Engineer: The target is a thioredoxin domain-containing protein from Leeuwenhoekiella: MARTLLILLFLSVFNLQAQEEQKVLFSDALAASMDKYTARVDEALRYGEFDFAKSLFDSLVKNNLQGTYIDKLEFETLNNTFITSTEDFERPTIILTYSSWCIPSDGEIPVLNKLAERYAGLVDFIVLFWDDKNTVKKEAKKFNKNIQIAYVDEVQNKHMKTVNLLKHALGISLSYVIATDGQILDINRRPPNQLGISTTEVINQNLTFLSRQIAAINLDLNININDLPESLATF

The starting minibinder is: MSELEKEFEKQLEKLLKKFKKALKHLKKIKKSGGDFTDDDILKIFRNIFRGDFLEDFYFNVEKYIKKKEEE

Computed backbone of the complex, before any changes:
């Protein structure tokens, strides 16, 4: 009698633990965390604690956003089609967001082009512009065929869910590292422009930045990070 | 003015231009007829300002001070 009751209690607990983990949407995680994050950053900035304010973004990503799942979002292409973030992802995807008036440094685009070529078939790269189609057509010429160019023209009041989640929440110029199944692996701000930096130093900074994001995918794919391209580091 | 100070002012002017462009862009969003309240616009501005301007500003100020000390 007592042994049977213990077995039934154990099986009941085991069945509760076997329930599938619910996926948390990126939008729900933002809604739950942004007010506290914003208040903490505002307080840090009020007291001139800029390093702490910067670290609060990293904490937000690590504690609240990583492991959540990207919402169904739409991006327009230059071919009058669109990409849907969950349905059209065939591989781990890095989305780099830009505005045309925040053009990357001279070294950023060449590094991106080289890495996109190197990791073709393993990682997909999307450059997402917050600009009108005609502006994006001009900027697209800087990027090679291994990079998918996308845009959302915010002024046309289309795809506002995409704009709200990928621009208005966290900023204009970000990278989003997304697993094939839509899981957010990492979110990063691009390195700041530096005073008196050489072209070589800009290239090395961007190589380090982008390699870190590929490493986030490699950990998910169980790929050795030491296999990242060193050829750009000898530039 | 030293060459370091001229370069620092040039970087601050670039940041100021980015800030002005961000404000102009926010005005376009408001005019587009979307359902944005003034509070919504303020939240968007604060997130952009923190992410794209304060980090660059703070970093360049620290870099300037460090380079000035090396002179």
């Amino acid at each position: 009698m007592a042994r049977t009751l213990l077995i039934l209690l154990f099986l009941s607990v085991f069945n509760l633990q076997a329930q599938e983990e619910q996926k948390v949407l990126f939008s729900d995680a933002l809604a739950a965390s942004m007010d506290k994050y914003t208040a903490r950053v505002d307080e840090a900035l009020r007291y001139g604690e800029f390093d702490f304010a910067k670290s609060l973004f990293d904490s937000l990503v690590k504690n609240n956003l990583q492991g959540t799942y990207i919402d169904k979002l739409e991006f327009e292409t230059l071919n009058n089609t669109f990409i849907t973030s969950t349905e059209d992802f065939e591989r781990p995807t890095i989305i780099l967001t830009y505005s045309s008036w925040c053009i990357p440094s001279d070294g950023e685009i060449p590094v991106l082009n080289k890495l996109a070529e190197r990791y073709a078939g393993l990682v997909d790269f999307i450059v997402l512009f917050w600009d009108d189609k005609n502006t994006v057509k001009k900027e697209a010429k800087k990027f090679n065929k291994n990079i998918q160019i996308a845009y959302v023209d915010e002024v046309q009041n289309k795809h506002m869910k995409t704009v709200n989640l990928l621009k208005h929440a966290l900023g204009i110029s970000l990278s989003y590292v997304i697993a094939t199944d839509g899981q957010i692996l990492d979110i990063n701000r691009r390195p700041p422009n530096q005073l008196g930096i050489s072209t070589t130093e800009v290239i090395n900074q961007n190589l380090t930045f982008l390699s870190r994001q590929i490493a986030a995918i490699n950990l998910d794919l169980n790929i050795n990070i030491n296999d990242l391209p060193e050829s750009l580091a000898t530039f | 003015m030293s060459e370091l100070e001229k370069e620092f002012e040039k970087q601050l002017e670039k940041l100021l231009k980015k800030f002005k462009k961000a404000l102009k862009h926010l005005k376009k969003i408001k005019k587009s007829g979307g359902d944005f309240t003034d509070d919504d616009i303020l939240k968007i501005f604060r997130n952009i300002f923190r992410g794209d301007f304060l980090e660059d500003f703070y970093f360049n100020v620290e870099k300037y001070i460090k380079k000035k000390e090396e002179e």

Analyst: All structures here are computed models of target and binder together, so every binding outcome is a prediction, not a measurement.

Engineer: What does Ile44→Ala + Arg46→Lys + Tyr58→Glu do in the binder's second helix?

Analyst: The predicted effect is strongly positive, and this becomes the working design. The starting binder cannot be placed reliably; now Ala44 rests against target His168, and Glu58 against target Phe50, despite the like charge of target Asp51 nearby. Lys46 has no lasting contact. The smaller alanine may allow a closer fit, but no mutation is tested alone.

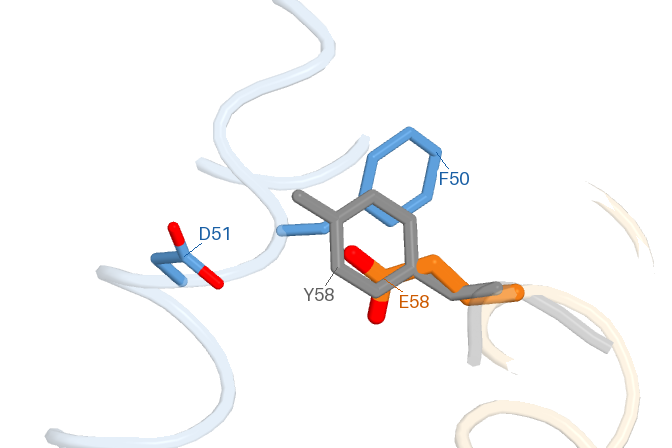
Tyr58→Glu beside target Phe50 and Asp51, with the old side chain gray, the new one orange and target residues blue. Here and below, any dashes link polar atoms that lie close in one sampled model; the text follows the consensus of the predictions, so the two can differ.

Engineer: And Ala22→Tyr + Arg50→His + Leu54→Asp + Asp56→Ile?

Analyst: Strongly negative in the prediction, with no dependable placement, so it is dropped. In the working design, Arg50 forms a salt bridge with target Asp42, Leu54 lies against target Leu45 and Phe50, and Asp56 hydrogen-bonds to target Asn193's backbone. Putting a charge on Leu54's hydrophobic patch is one plausible cause.

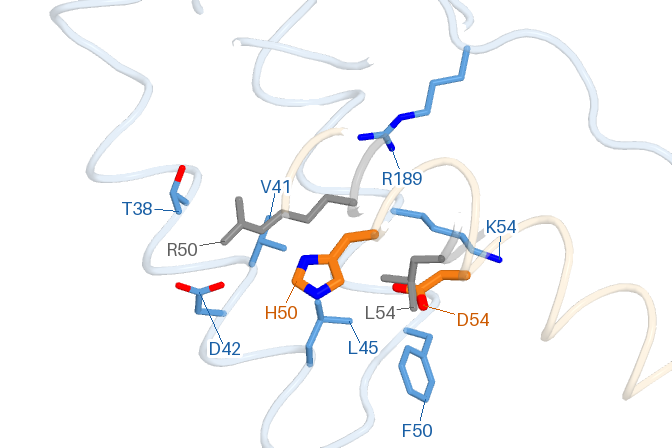
Arg50→His and Leu54→Asp with target Asp42, Leu45 and Phe50.

Engineer: How about Lys18→Tyr + Asp56→Glu + Glu58→Asp?

Analyst: The predicted effect is negative, and the working design stands. Position 18, in the first helix, trades target Trp101 for Ile103 and Pro104, while Glu56 also reaches target Ile103. Elsewhere, contacts with target Asn157, Met160 and His168 disappear, perhaps outweighing the gains.

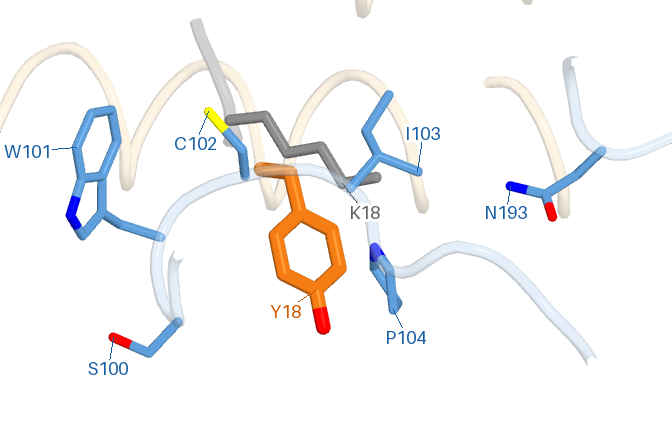
Lys18→Tyr with target Trp101, Cys102, Ile103 and Pro104.

Engineer: What comes of Lys18→Gln + His25→Arg + Glu55→Phe + Phe59→Leu?

Analyst: A positive predicted effect, and all four carry forward. Like histidine, Arg25 contacts target Trp101, but it adds salt bridges to target Asp131 and Glu154 and a hydrogen bond to target Trp130's backbone. A long, positive side chain seems suited to this acidic spot. Phe55 also extends its packing from target Lys54 to Ala53 and Arg189, so the credit may be shared.

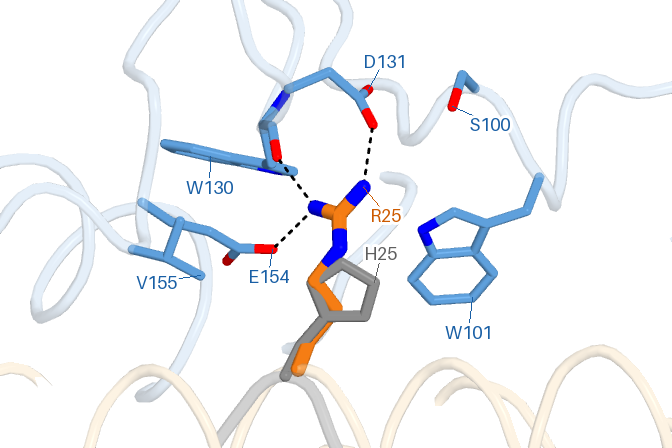
His25→Arg with target Trp101, Trp130, Asp131 and Glu154.

Engineer: What about Ala44→Asn + Asn47→Trp?

Analyst: The effect is predicted to be strongly negative, leaving the binder's placement uncertain, and neither is kept. Ala44 sits against target His168, and Asn47 hydrogen-bonds to the target backbone at His168 and Ala169. This stretch of the second helix may lie too close for larger side chains.

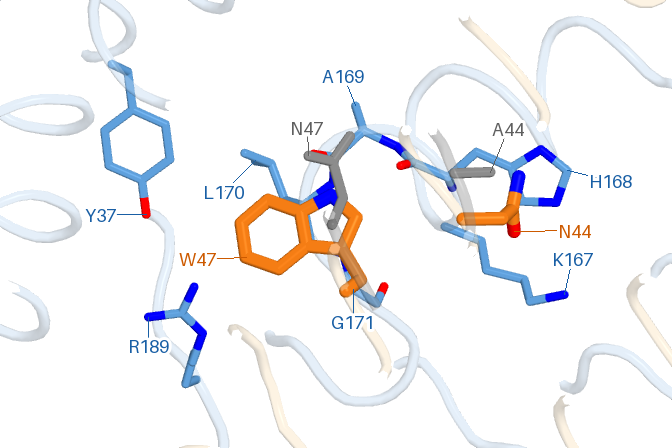
Asn47→Trp and Ala44→Asn, laid onto the earlier design's pose, with target His168 and Ala169.

Engineer: And Arg25→Thr + Leu54→Asn?

Analyst: Its predicted effect is strongly negative, with no convincing complex, so the variant is discarded. Threonine cannot reproduce Arg25's salt bridges, and asparagine is polar where leucine meets target Leu45 and Phe50. Either loss could be responsible.

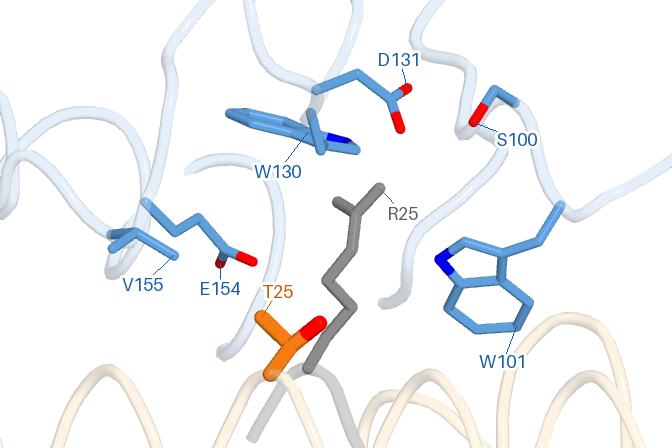
Arg25→Thr with target Trp101, Asp131 and Glu154.

Engineer: How does Phe8→Trp + Ile29→Phe + Gly34→His fare?

Analyst: The prediction is strongly negative, and the working design stays. Phe8 contacts target Leu195, Ile29 nestles among target Glu154, Val155 and His168, and loop residue Gly34 grazes target Asn157. Each replacement is bulkier, which suggests crowding, though there is no trustworthy arrangement to show it.

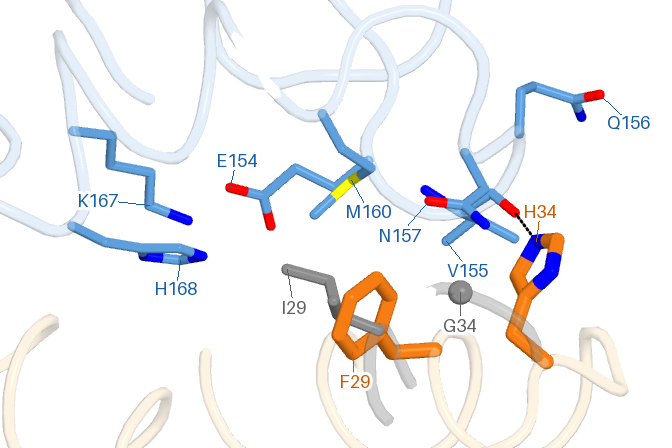
Ile29→Phe and Gly34→His with target Glu154, Val155, Asn157 and His168.

Engineer: What does Ala22→Ser + Asn47→Thr do?

Analyst: It has a positive predicted effect and becomes the working design. Ser22 hydrogen-bonds to target Trp101, where alanine only packs. Thr47 keeps the bond to target His168's backbone and contacts target Leu170 instead of Ala169. Small hydroxyl side chains may suit these close quarters, although binder Asp52 loses contacts with target Gly171 and Ser173.

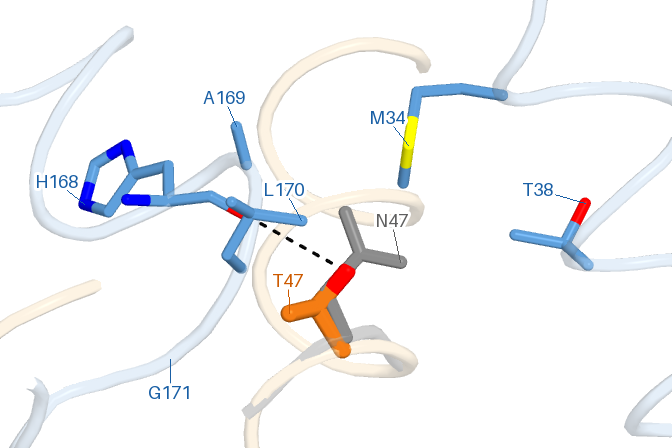
Asn47→Thr with target His168, Ala169 and Leu170.

Engineer: And Glu7→Phe + Gln18→Arg + Leu26→Asn + Ile29→Val, along the first helix?

Analyst: Strongly negative as predicted effects go, with no reliable docking, so none is retained. Gln18 hydrogen-bonds to target Ile103's backbone, while Glu7, Leu26 and Ile29 touch target Leu195, His168 and Glu154, respectively. With all these altered together, the cause is unresolved.

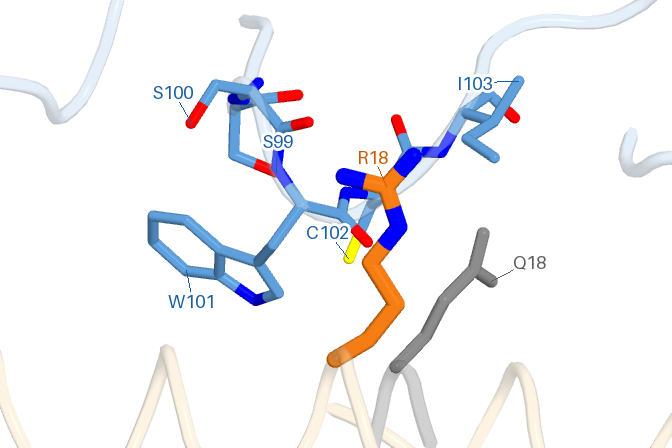
Gln18→Arg, laid onto the earlier design's pose, with target Trp101, Cys102 and Ile103.

Engineer: What about Gly34→Lys + Ile41→Phe?

Analyst: The predicted effect is neutral, and neither is adopted. Lys34 gives up glycine's faint touch on target Asn157, and position 41 has no consistent target partner with either side chain, which may be why little changes.

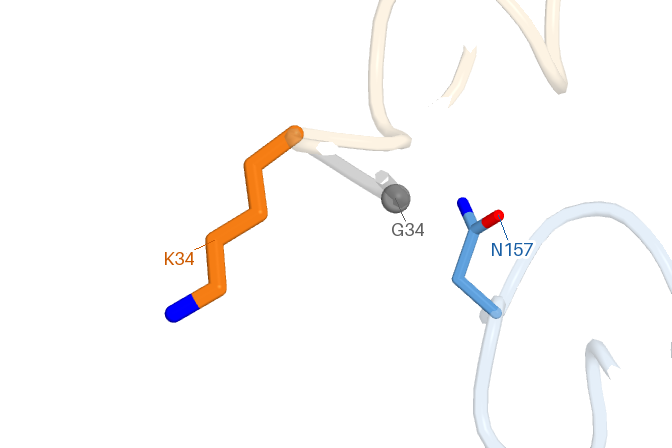
Gly34→Lys with target Asn157.

Engineer: And Lys14→Gln + Gly51→Ser?

Analyst: Essentially no predicted change, so the working design holds. Gln14 brushes target Ile103 and Asn193, where lysine has no stable contact. Ser51 meets target Arg189 more fully than glycine, apparently without benefit.

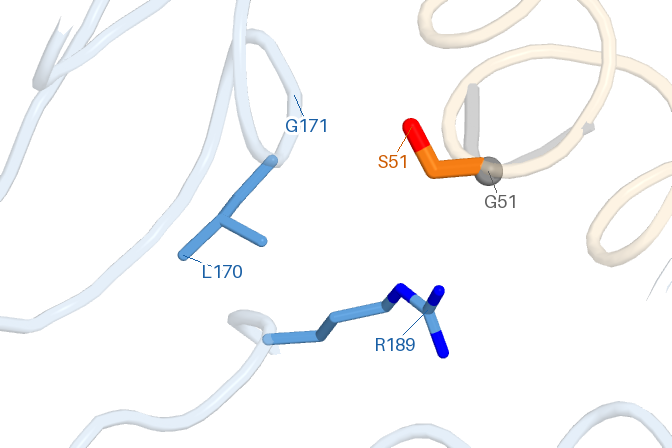
Gly51→Ser with target Leu170, Gly171 and Arg189.

Engineer: How about Gly34→Lys + Lys63→Leu?

Analyst: The prediction is neutral, and the pair is left out. Leu63, late in the second helix, keeps lysine's contact with target Leu195 and adds target Gln194. Lysine's hydrocarbon stretch may already provide adequate packing.

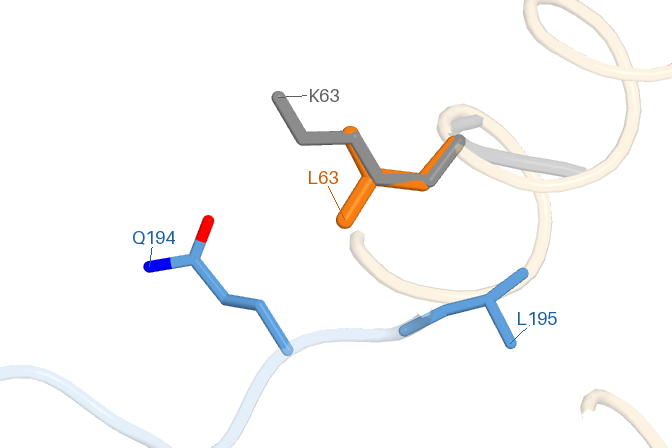
Lys63→Leu with target Gln194 and Leu195.

Engineer: What happens with Arg50→Ile + Glu69→Ala?

Analyst: Predicted binding is about level, so nothing carries forward. Ile50 lies against target Val41 and Leu45 but loses the salt bridge to target Asp42. Binder Lys46 takes over that bridge, possibly compensating. Position 69 makes no steady contact either way.

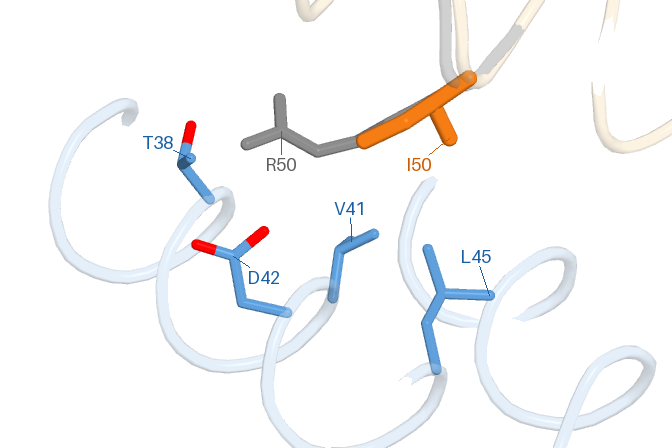
Arg50→Ile with target Thr38, Val41, Asp42 and Leu45.

Engineer: And Lys14→Gln + Val61→Ile?

Analyst: A neutral predicted effect leaves the working design as it is. Gln14 again only skims target Ile103 and Asn193, and neither valine nor isoleucine at 61 engages the target consistently.

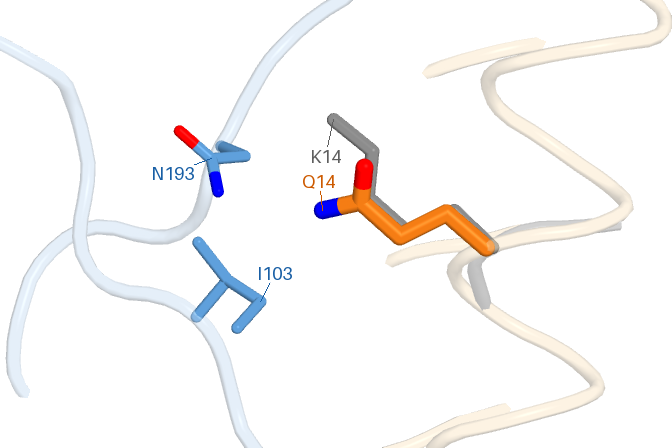
Lys14→Gln with target Ile103 and Asn193.

Engineer: What does Phe8→Leu + Gln18→His + Gly34→Ala do?

Analyst: The predicted effect is strongly negative, and the variant is dropped. The shorter Leu8 loses target Leu195, and His18 hydrogen-bonds to the target backbone at Trp101 instead of Ile103. Ala34 gains target Met160, but Ser22's bond to target Trp101 and Arg25's bridge to target Asp131 vanish. The first helix may be sitting differently, though no single mutation can be blamed.

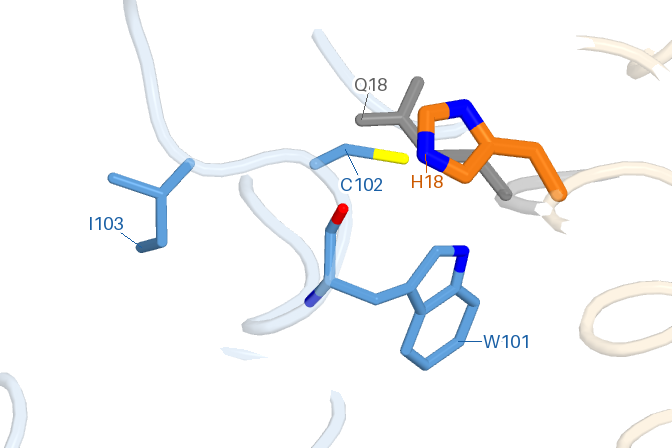
Gln18→His with target Trp101, Cys102 and Ile103.

Engineer: Which design is best overall?

Analyst: The one carrying Lys18→Gln + Ala22→Ser + His25→Arg + Ile44→Ala + Arg46→Lys + Asn47→Thr + Glu55→Phe + Tyr58→Glu + Phe59→Leu. Its modelled interface is confident, and the predicted effect relative to the start is strongly positive: MSELEKEFEKQLEKLLKQFKKSLKRLKKIKKSGGDFTDDDILKAFKTIFRGDFLFDFELNVEKYIKKKEEE

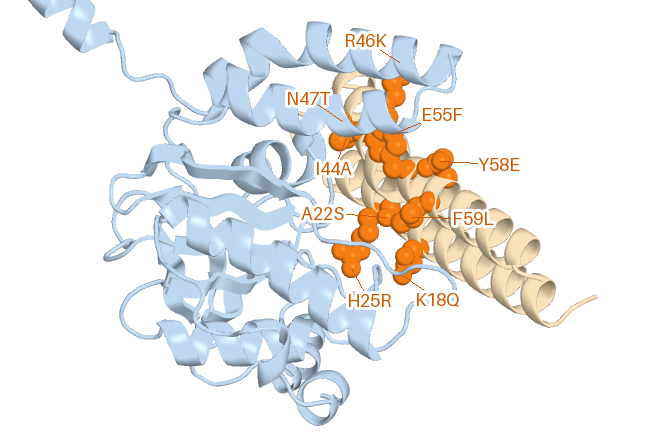
The final complex, target pale blue and binder pale orange, with side chains that differ from the start as orange spheres.

Engineer: So what does this target want from a binder?

Analyst: On the first helix, the predictions favor a long, positive Arg25 against target Asp131 and Glu154, a small, polar Ser22 beside target Trp101, Gln18 bonding to target Ile103's backbone, and aromatic Phe8 on target Leu195. On the second, they favor compact Ala44 and Thr47 by target His168, and hydrophobic Leu54 and Phe55 around target Phe50. Target Asp42 can apparently pair with a positive residue at either binder position 50 or 46.

Binder positions 14, 41, 51, 61, 63 and 69 tolerate the mutations tried, without predicted gain. The predictions argue against polar residues at 54, added bulk at 22, 29, 44 or 47, and shortening Arg25, though each warning is inferred from mutations made in combination.